Biochemist: The target is coproporphyrinogen III oxidase from Fusobacterium, with this sequence: MLIHCFKILGEKNEIYIEDNIILYIRETLKWIDTYNDEKLLQLNKGINYYGITYLDAKGIIHLKKILLGWKKLFQKAPSYFRLTGLFCFNINKREKIPYLKQELLSQLDSLINLCETAIKQNKIIYHGGI

The starting minibinder is: SGTLYARARYDEATGSITAKVSDRPSEVRPNPLATITVDARGRVTVENLDPRVDRAELDRLIDRLRLVVENANQ

Here is the predicted structure of the unmutated complex.
Amino acid sequence: MLIHCFKILGEKNEIYIEDNIILYIRETLKWIDTYNDEKLLQLNKGINYYGITYLDAKGIIHLKKILLGWKKLFQKAPSYFRLTGLFCFNINKREKIPYLKQELLSQLDSLINLCETAIKQNKIIYHGGI
Amino acid sequence: SGTLYARARYDEATGSITAKVSDRPSEVRPNPLATITVDARGRVTVENLDPRVDRAELDRLIDRLRLVVENANQ
């Protein structure tokens, strides 16, 4: 499966989020001011889908607020649901990706918890795209 | 056998994706289980494939990478 990885810069521990979850919320992630470089010199918007993104304290707070909003919405979902994914040209339809609600919420919670830890430590979050 | 994970690099100049395959959802590995390249036209190359890799999981990953490239080239 394709995944996005997140970690606090300088630490070895990574969490992952499945690509289909990132794709589903991607438009809201474009609201976050981010950086293309570790030294926070090249300003960007949102995550680099195919590359590396760095978030400072302001970006991490913004990311956490967005993720909490999505968590509240997904908590209202049935226990099993499908997310609309990428367009499949061979069948002229978008994919429908099955999820157990608890598995999707667990991934959101792992990233929310990482954000909380990074805010408390005043550290940078590293994002590795697919 | 088991789930295969990939982290990819997109080359904007060529429209191609190169992915390093792993059996773990960790960042960069020094010895990937395979290297997959999907060019802008959807042509697939697999290099240095570890013979222990589950063929069905590899094919699913390749299909996913093709789909990503097709959507990127819209």

Structural biologist: Every structure, and every gain, loss or tie in binding, is a computational estimate rather than a measurement.

Biochemist: The first step is p.Asp23Arg, at a binder loop residue with no lasting target contact. Is it correct to say that the variant is predicted to outperform the starting design?

Structural biologist: No, predicted performance is on par. Arginine finds no steady partner either, which probably explains why reversing the charge matters little. The starting sequence remains our working design.

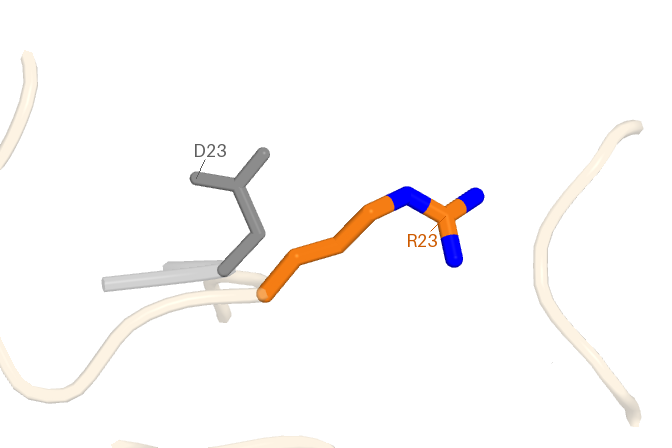
The p.Asp23Arg site, with the old side chain gray and the new one orange; target residues, blue in close-ups, are too distant to appear here. Dashes in these pictures mark polar contacts in a single prediction; only those that persist from model to model count as bonds in the text.

Biochemist: Next come p.Thr3Phe, p.Glu27Asn, p.Leu61Trp and p.Asn71Leu together. In the binder's loops, Thr3 grazes target Met1 and Glu27 lies against the like-charged target Glu14. In its helix, Leu61 touches target Met1, while Asn71 touches target Leu86 and hydrogen-bonds to the Phe87 backbone. Would this be a stronger or weaker candidate?

Structural biologist: Far weaker, by prediction, so it is dropped. No reliable binding arrangement emerges. Leucine cannot make asparagine's side-chain hydrogen bond, which may contribute, but no single change can be blamed.

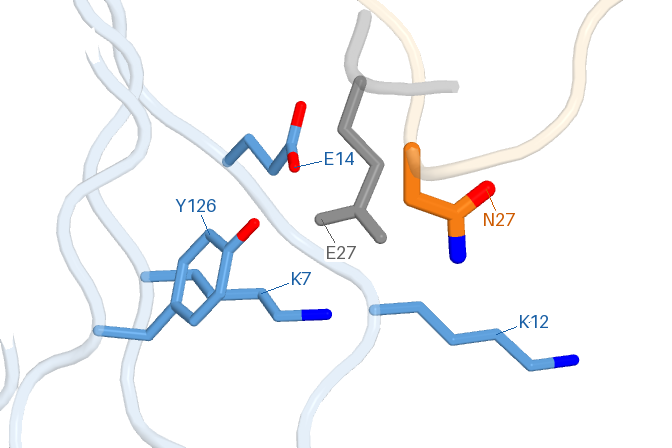
The p.Glu27Asn change, overlaid on the earlier pose, near target Lys7, Lys12, Glu14 and Tyr126.

Biochemist: Binder Ser1, at the N-terminus, has no regular target partner. Is p.Ser1Gln predicted to bind more strongly or more weakly than the working design?

Structural biologist: Neither, about on par. Glutamine also stays free of the target, and Ser1 is retained.

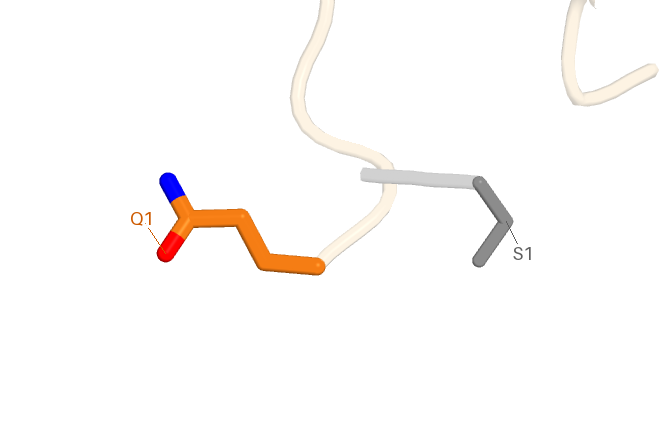
The p.Ser1Gln change, with the old binder overlaid on the new pose and no target residue nearby.

Biochemist: Leu67 in the binder's helix rests against target Leu86 and Cys88. Is it correct to expect p.Leu67Ala to outperform the working design?

Structural biologist: No, they are computed to be level, so leucine stays. Alanine only brushes those residues, and binder Arg7 loses contact with target Gly128. Leucine's full bulk seems dispensable here.

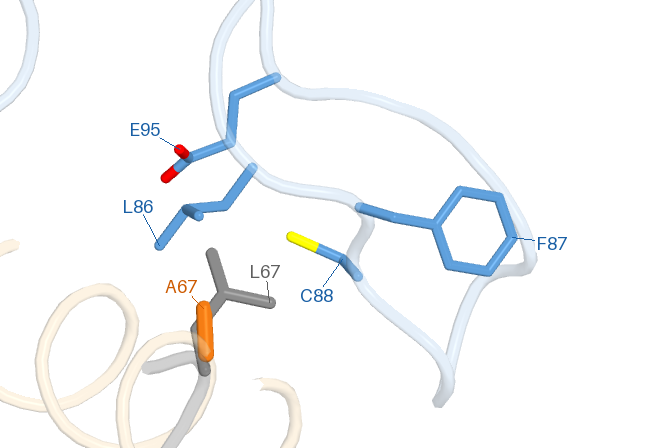
The p.Leu67Ala change beside target Leu86, Phe87, Cys88 and Glu95.

Biochemist: Now take p.Ala6Trp, p.Ser22Ala, p.Asp23Arg and p.Asn71His. Ala6, in the binder's first strand, pairs its backbone with target Met1. Binder Ser22 and Asp23 lack steady contacts, and Asn71 meets target Leu86 and Phe87. Would this candidate be stronger or weaker?

Structural biologist: Stronger, the prediction suggests, and all four changes enter the working design. Binder Trp6 makes backbone hydrogen bonds with target Met1 and Ile3 and lies against Met1 and Leu2. Binder His71 keeps the bond to the target's Phe87 backbone while nestling against Leu86, Phe87 and Phe89. Elsewhere, binder Tyr10 gains target Ile130, while binder Arg64 and Leu65 leave target Leu2. Fuller coverage of the two hydrophobic patches may help, though the credit cannot be divided.

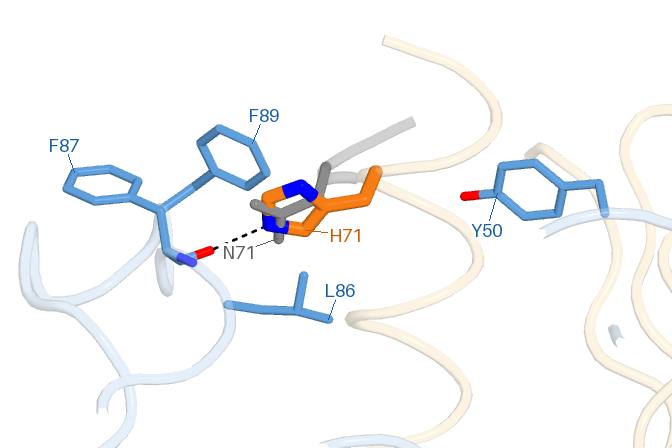
The p.Asn71His change among target Tyr50, Leu86, Phe87 and Phe89.

Biochemist: Ile17, in the binder's second strand, just reaches target Ile130. Is p.Ile17Leu a stronger or weaker binder in the model?

Structural biologist: Weaker, so isoleucine stays. Leucine makes the same faint contact, leaving the result unexplained by the interface. Perhaps beta-branched isoleucine supports this strand better.

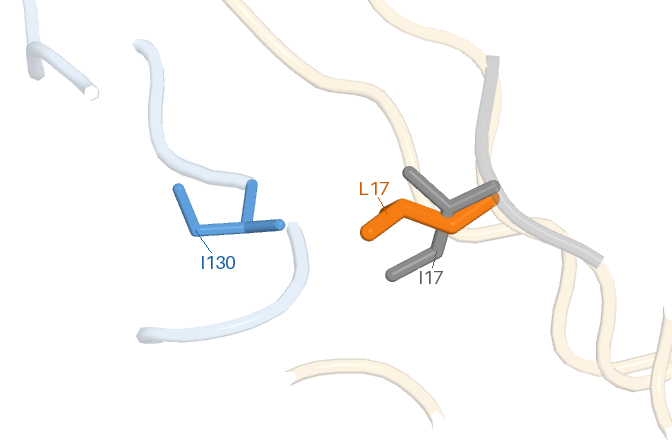
The p.Ile17Leu change near target Ile130.

Biochemist: Binder Leu67 now touches target Leu86, Cys88, Phe89 and Glu95. Is it fair to expect p.Leu67His to outperform the working design?

Structural biologist: No, it is predicted to underperform badly and is discarded. The complex cannot be placed with confidence. Since alanine is tolerated in the earlier design, the likely trouble is fitting a rigid, polar ring against this largely nonpolar patch.

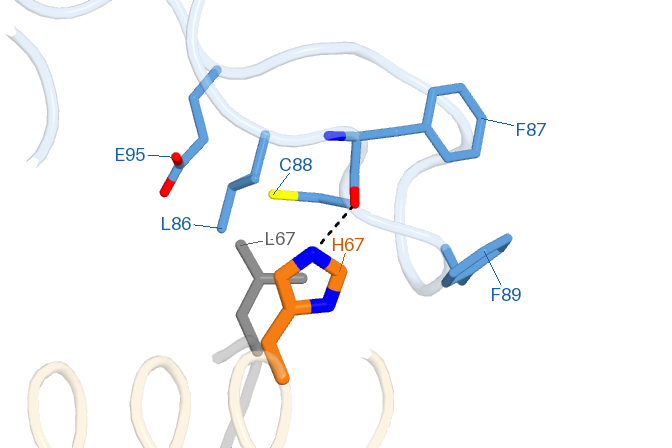
The p.Leu67His change with target Leu86, Phe87, Cys88, Phe89 and Glu95.

Biochemist: With p.Trp6Val, the binder swaps out the ring lying against target Met1 and Leu2. Would that make a stronger or weaker candidate?

Structural biologist: Weaker, it seems from the prediction, so Trp6 stays. Valine retains the backbone bonds and the target Leu2 contact, but no longer rests on Met1, and binder Tyr10 loses target Ile130. A short, beta-branched side chain may fill this space less well.

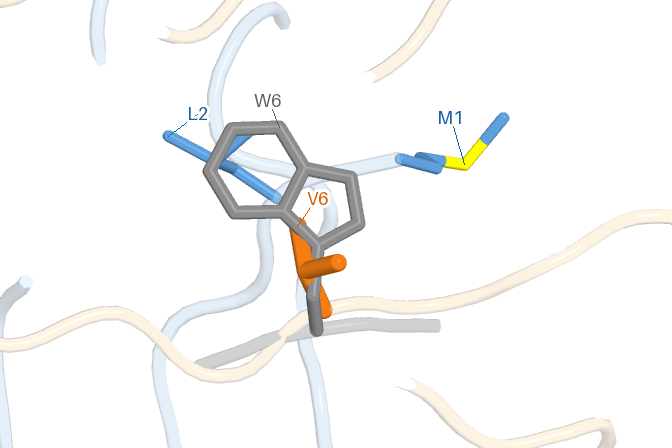
The p.Trp6Val change beside target Met1 and Leu2.

Biochemist: Arg64, on the binder's helix, forms salt bridges with target Asp19 and Glu95 and a hydrogen bond with Asn20. Is predicted binding stronger or weaker with p.Arg64Gln?

Structural biologist: Weaker, and arginine is kept. Glutamine holds none of those partners, and binder Arg7 loses its salt bridge to target Glu14. Spanning the two acidic groups probably takes arginine's length and positive charge.

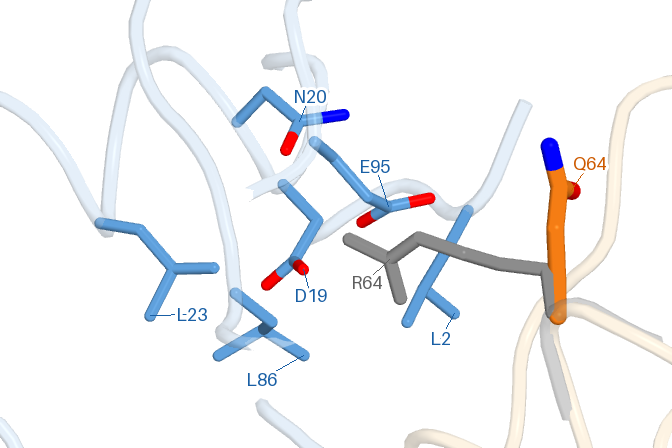
The p.Arg64Gln change near target residues including Asp19, Asn20 and Glu95.

Biochemist: This step combines p.Tyr5His, p.Arg7Gln, p.Ile17Ala and p.Arg64Val. On the binder's first strand, Tyr5 touches target Met1 and Tyr16, and Arg7 meets target Cys5 and Glu14. Binder Ile17 skims target Ile130, and binder Arg64 bridges the acidic pair. Is it correct that the variant should outperform the working design?

Structural biologist: No, it is computed to fall far short and is set aside. Binder Gln7 finds target Ile3 and hydrogen-bonds to the Gly128 and Gly129 backbones, but binder His5 makes only glancing contact, and Ala17 and Val64 make nothing steady. Losing Arg64 plausibly contributes, given the glutamine result at that position, but the others may too.

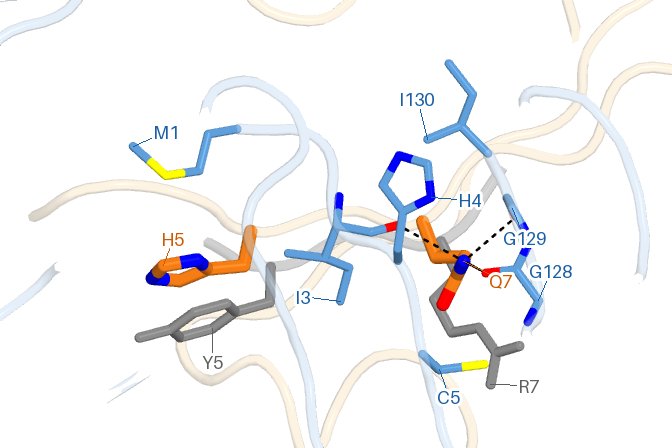
The p.Arg7Gln and p.Tyr5His changes near target residues including Met1, Ile3, Cys5, Gly128 and Gly129.

Biochemist: Leu61, in the binder's helix, currently has no persistent target contact. Would p.Leu61Met be a stronger or weaker candidate?

Structural biologist: Stronger, according to the prediction, and it joins the working design. Methionine has no persistent contact in this model either, so the contacts do not explain the gain.

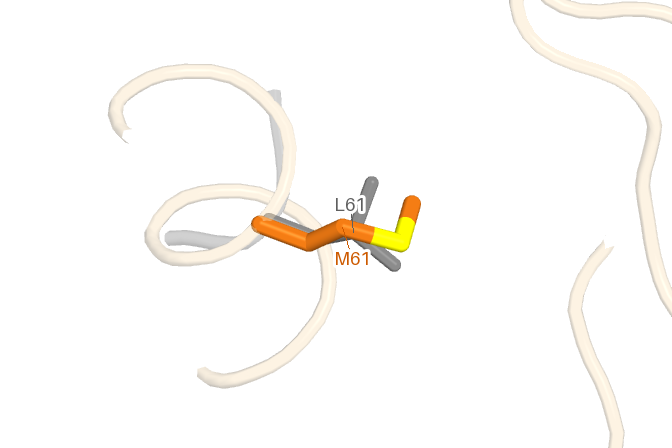
The p.Leu61Met change, with no target residue close enough to draw.

Biochemist: Consider p.Trp6Ala, p.Arg29Pro, p.Arg41Ser and p.Glu70Ala together. Binder Trp6 covers target Met1 and Leu2. In the binder's loops, Arg29 pairs with target Glu14 and Arg41 is unengaged, while its helical Glu70 leans on target Phe89. Is modelled binding stronger or weaker?

Structural biologist: Much weaker, so none is carried forward. Binder Ala6 keeps the backbone bonds without the side-chain packing, Pro29 loses the salt bridge, Ser41 stays unengaged, and Ala70 still meets target Phe89. The losses at positions 6 and 29 are plausible causes, though neither is isolated.

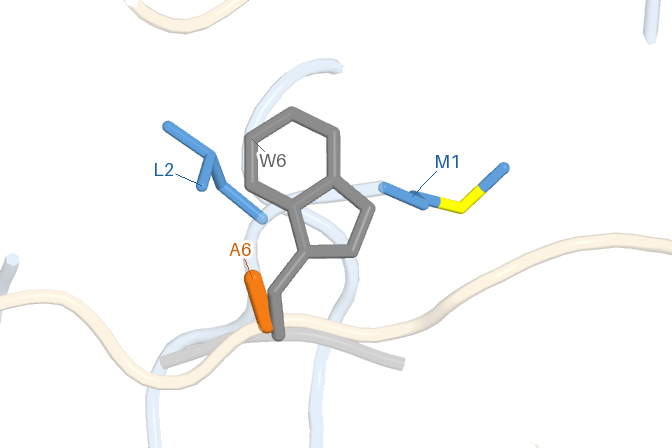
The p.Trp6Ala change beside target Met1 and Leu2.

Biochemist: Arg9, on the binder's first strand, lightly contacts target Tyr126, Gly129 and Ile130. Is it correct to expect p.Arg9Leu to outperform the working design?

Structural biologist: No, it underperforms in the prediction, and Arg9 stays. Leucine still grazes target Gly129 and Ile130, while binder Arg7 loses its bridge to target Glu14. The effect may be indirect, as such faint contacts explain little.

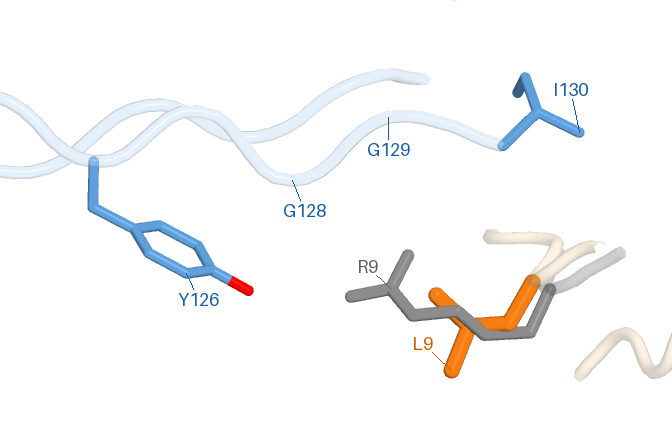
The p.Arg9Leu change near target Tyr126, Gly128, Gly129 and Ile130.

Biochemist: Binder Glu70 rests on target Phe89. Would reversing its charge with p.Glu70Arg give a stronger or weaker candidate?

Structural biologist: Neither; it is modelled as equivalent, so Glu70 remains. Arginine also rests on target Phe89, suggesting that this contact is indifferent to charge. Binder Arg7 again loses its bridge to target Glu14, so that loss does not always bring a penalty.

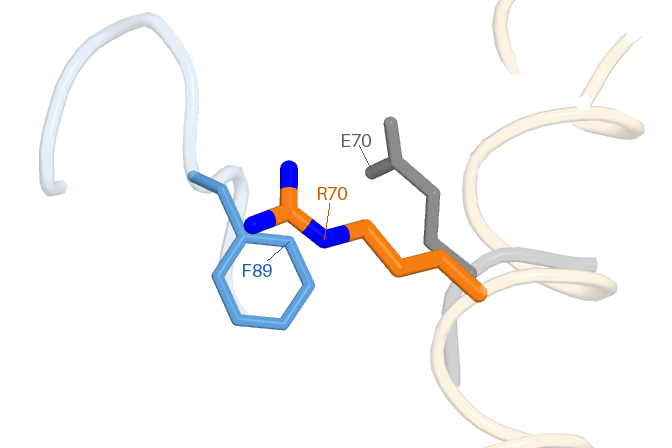
The p.Glu70Arg change beside target Phe89.

Biochemist: Binder Trp6 lies against target Met1 and Leu2. Is p.Trp6Met predicted to be a stronger or weaker binder?

Structural biologist: Stronger, and it becomes the working design. Methionine keeps the backbone bonds to target Met1 and Ile3, and its side chain touches Leu2. Valine makes those same contacts yet fares worse, so packing against target Met1 is not the deciding feature. A long, flexible side chain without a beta branch may simply fit better.

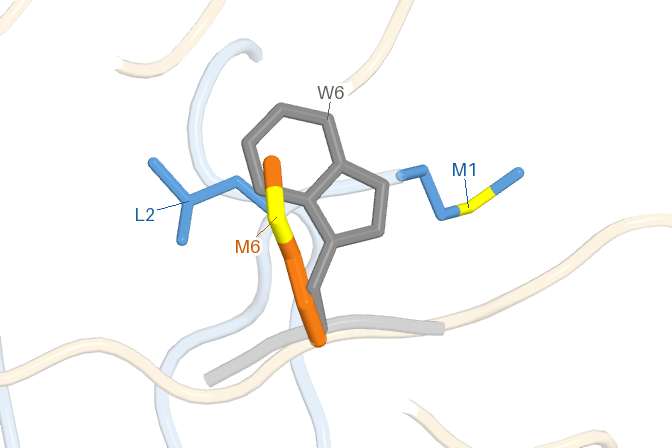
The p.Trp6Met change beside target Met1 and Leu2.

Biochemist: Glu12 sits in a binder loop without a stable target partner. Is it correct to say that p.Glu12Lys should outperform the working design?

Structural biologist: Correct; it is predicted to do so and is kept. Lysine has no stable partner either. A longer-range electrostatic effect is possible, but no direct contact accounts for the gain.

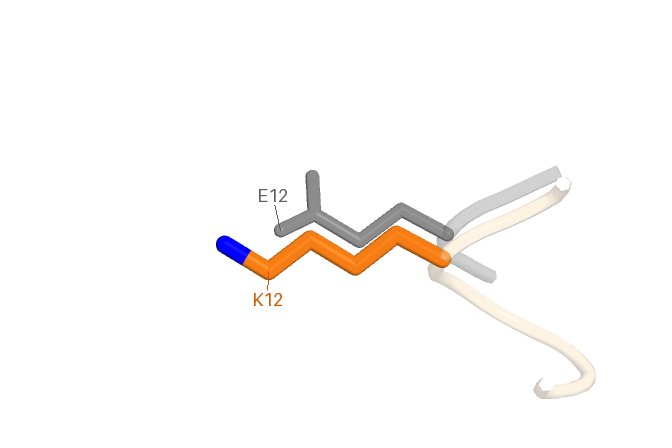
The p.Glu12Lys change, with no target residue in drawing range.

Biochemist: Binder Ser1 still has no regular contact. Would p.Ser1Arg be a stronger or weaker candidate?

Structural biologist: Neither; the prediction is about the same, and serine stays. Arginine does gain a salt bridge with target Glu18 and a hydrogen bond to the Pro98 backbone. At a chain end, the cost of shedding water and losing mobility may cancel their benefit.

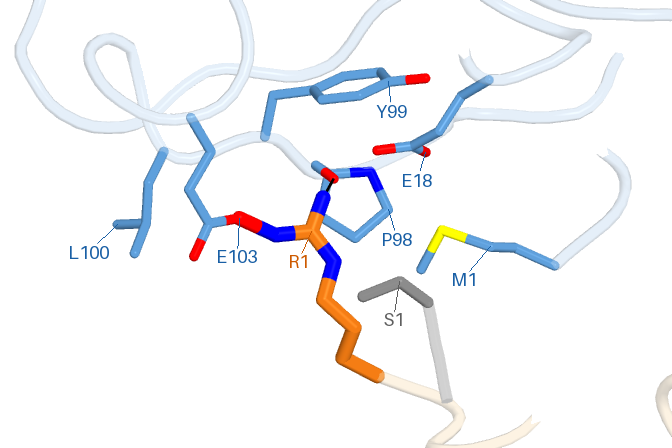
The p.Ser1Arg change near target residues including Met1, Glu18 and Pro98.

Biochemist: Ala8, on the binder's first strand, only skims target Leu2, Gly129 and Ile130. Is computed binding stronger or weaker with p.Ala8Val?

Structural biologist: Far weaker, so alanine is retained. Valine presses against target Leu2 and Ile130, while binder Leu67 loses target Glu95. The space is probably too tight for extra methyl groups without disturbing the surrounding fit.

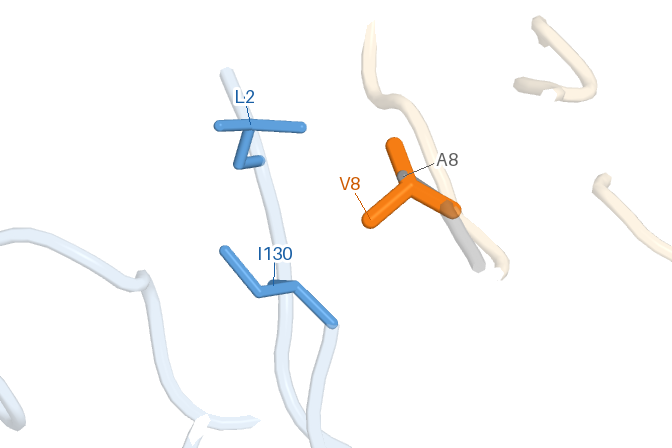
The p.Ala8Val change beside target Leu2 and Ile130.

Biochemist: The binder's C-terminal Gln74 lies against target Phe89. Is it correct to expect p.Gln74Met to outperform the working design?

Structural biologist: No, predicted performance is on par, and Gln74 stays. Methionine touches the same ring, so extra hydrophobicity apparently adds little at this end.

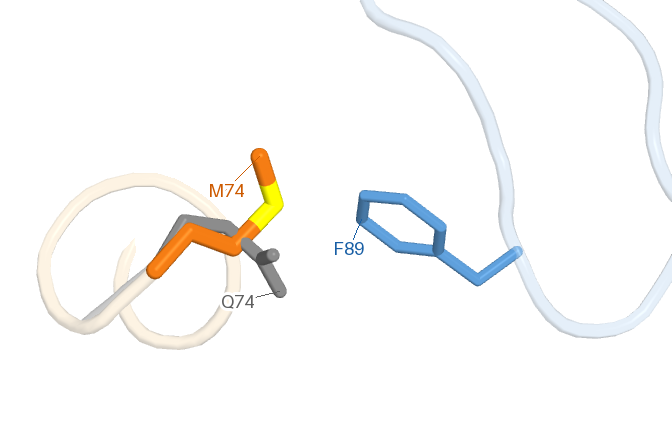
The p.Gln74Met change beside target Phe89.

Biochemist: Which design comes out best overall?

Structural biologist: The one carrying p.Ala6Met, p.Glu12Lys, p.Ser22Ala, p.Asp23Arg, p.Leu61Met and p.Asn71His. It is predicted to bind far better than the start, with a confidently modelled interface. Its sequence is: SGTLYMRARYDKATGSITAKVARRPSEVRPNPLATITVDARGRVTVENLDPRVDRAELDRMIDRLRLVVEHANQ

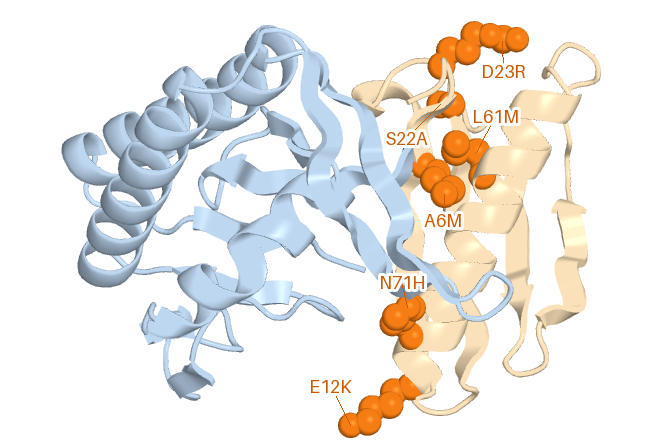
The whole final complex, with the target pale blue, the binder pale orange and the side chains that differ from the start as orange spheres.

Biochemist: So what does this target want from a binder?

Structural biologist: The predictions favor a binder strand that pairs its backbone, through positions 4 and 6, with target Met1 and Ile3. Position 6 does best with a long, flexible hydrophobic side chain against target Leu2, with methionine ahead of tryptophan and tryptophan ahead of valine. Position 8 favors small alanine. Around them, binder Tyr5 covers target Met1 and Ile3, binder Arg7 reaches target Cys5 and Glu14, and binder Tyr10 meets target Tyr50 and Ile130.

On the binder's helix, they favor Arg64 for target Asp19, Asn20 and Glu95, and a nonpolar residue at 67 facing target Leu86 and Cys88. Binder His71 combines ring packing with a hydrogen bond to the target's Phe87 backbone, though its own contribution is never isolated. Binder Met61, which touches target Met1 in the final model, is also preferred, as are binder Arg9, Lys12 and Ile17, for reasons the contacts leave unclear.

The predictions argue against valine at binder positions 6 or 8, histidine at 67 and giving up Arg64. They show little reward for the changes tried at either chain end, even when new contacts appear.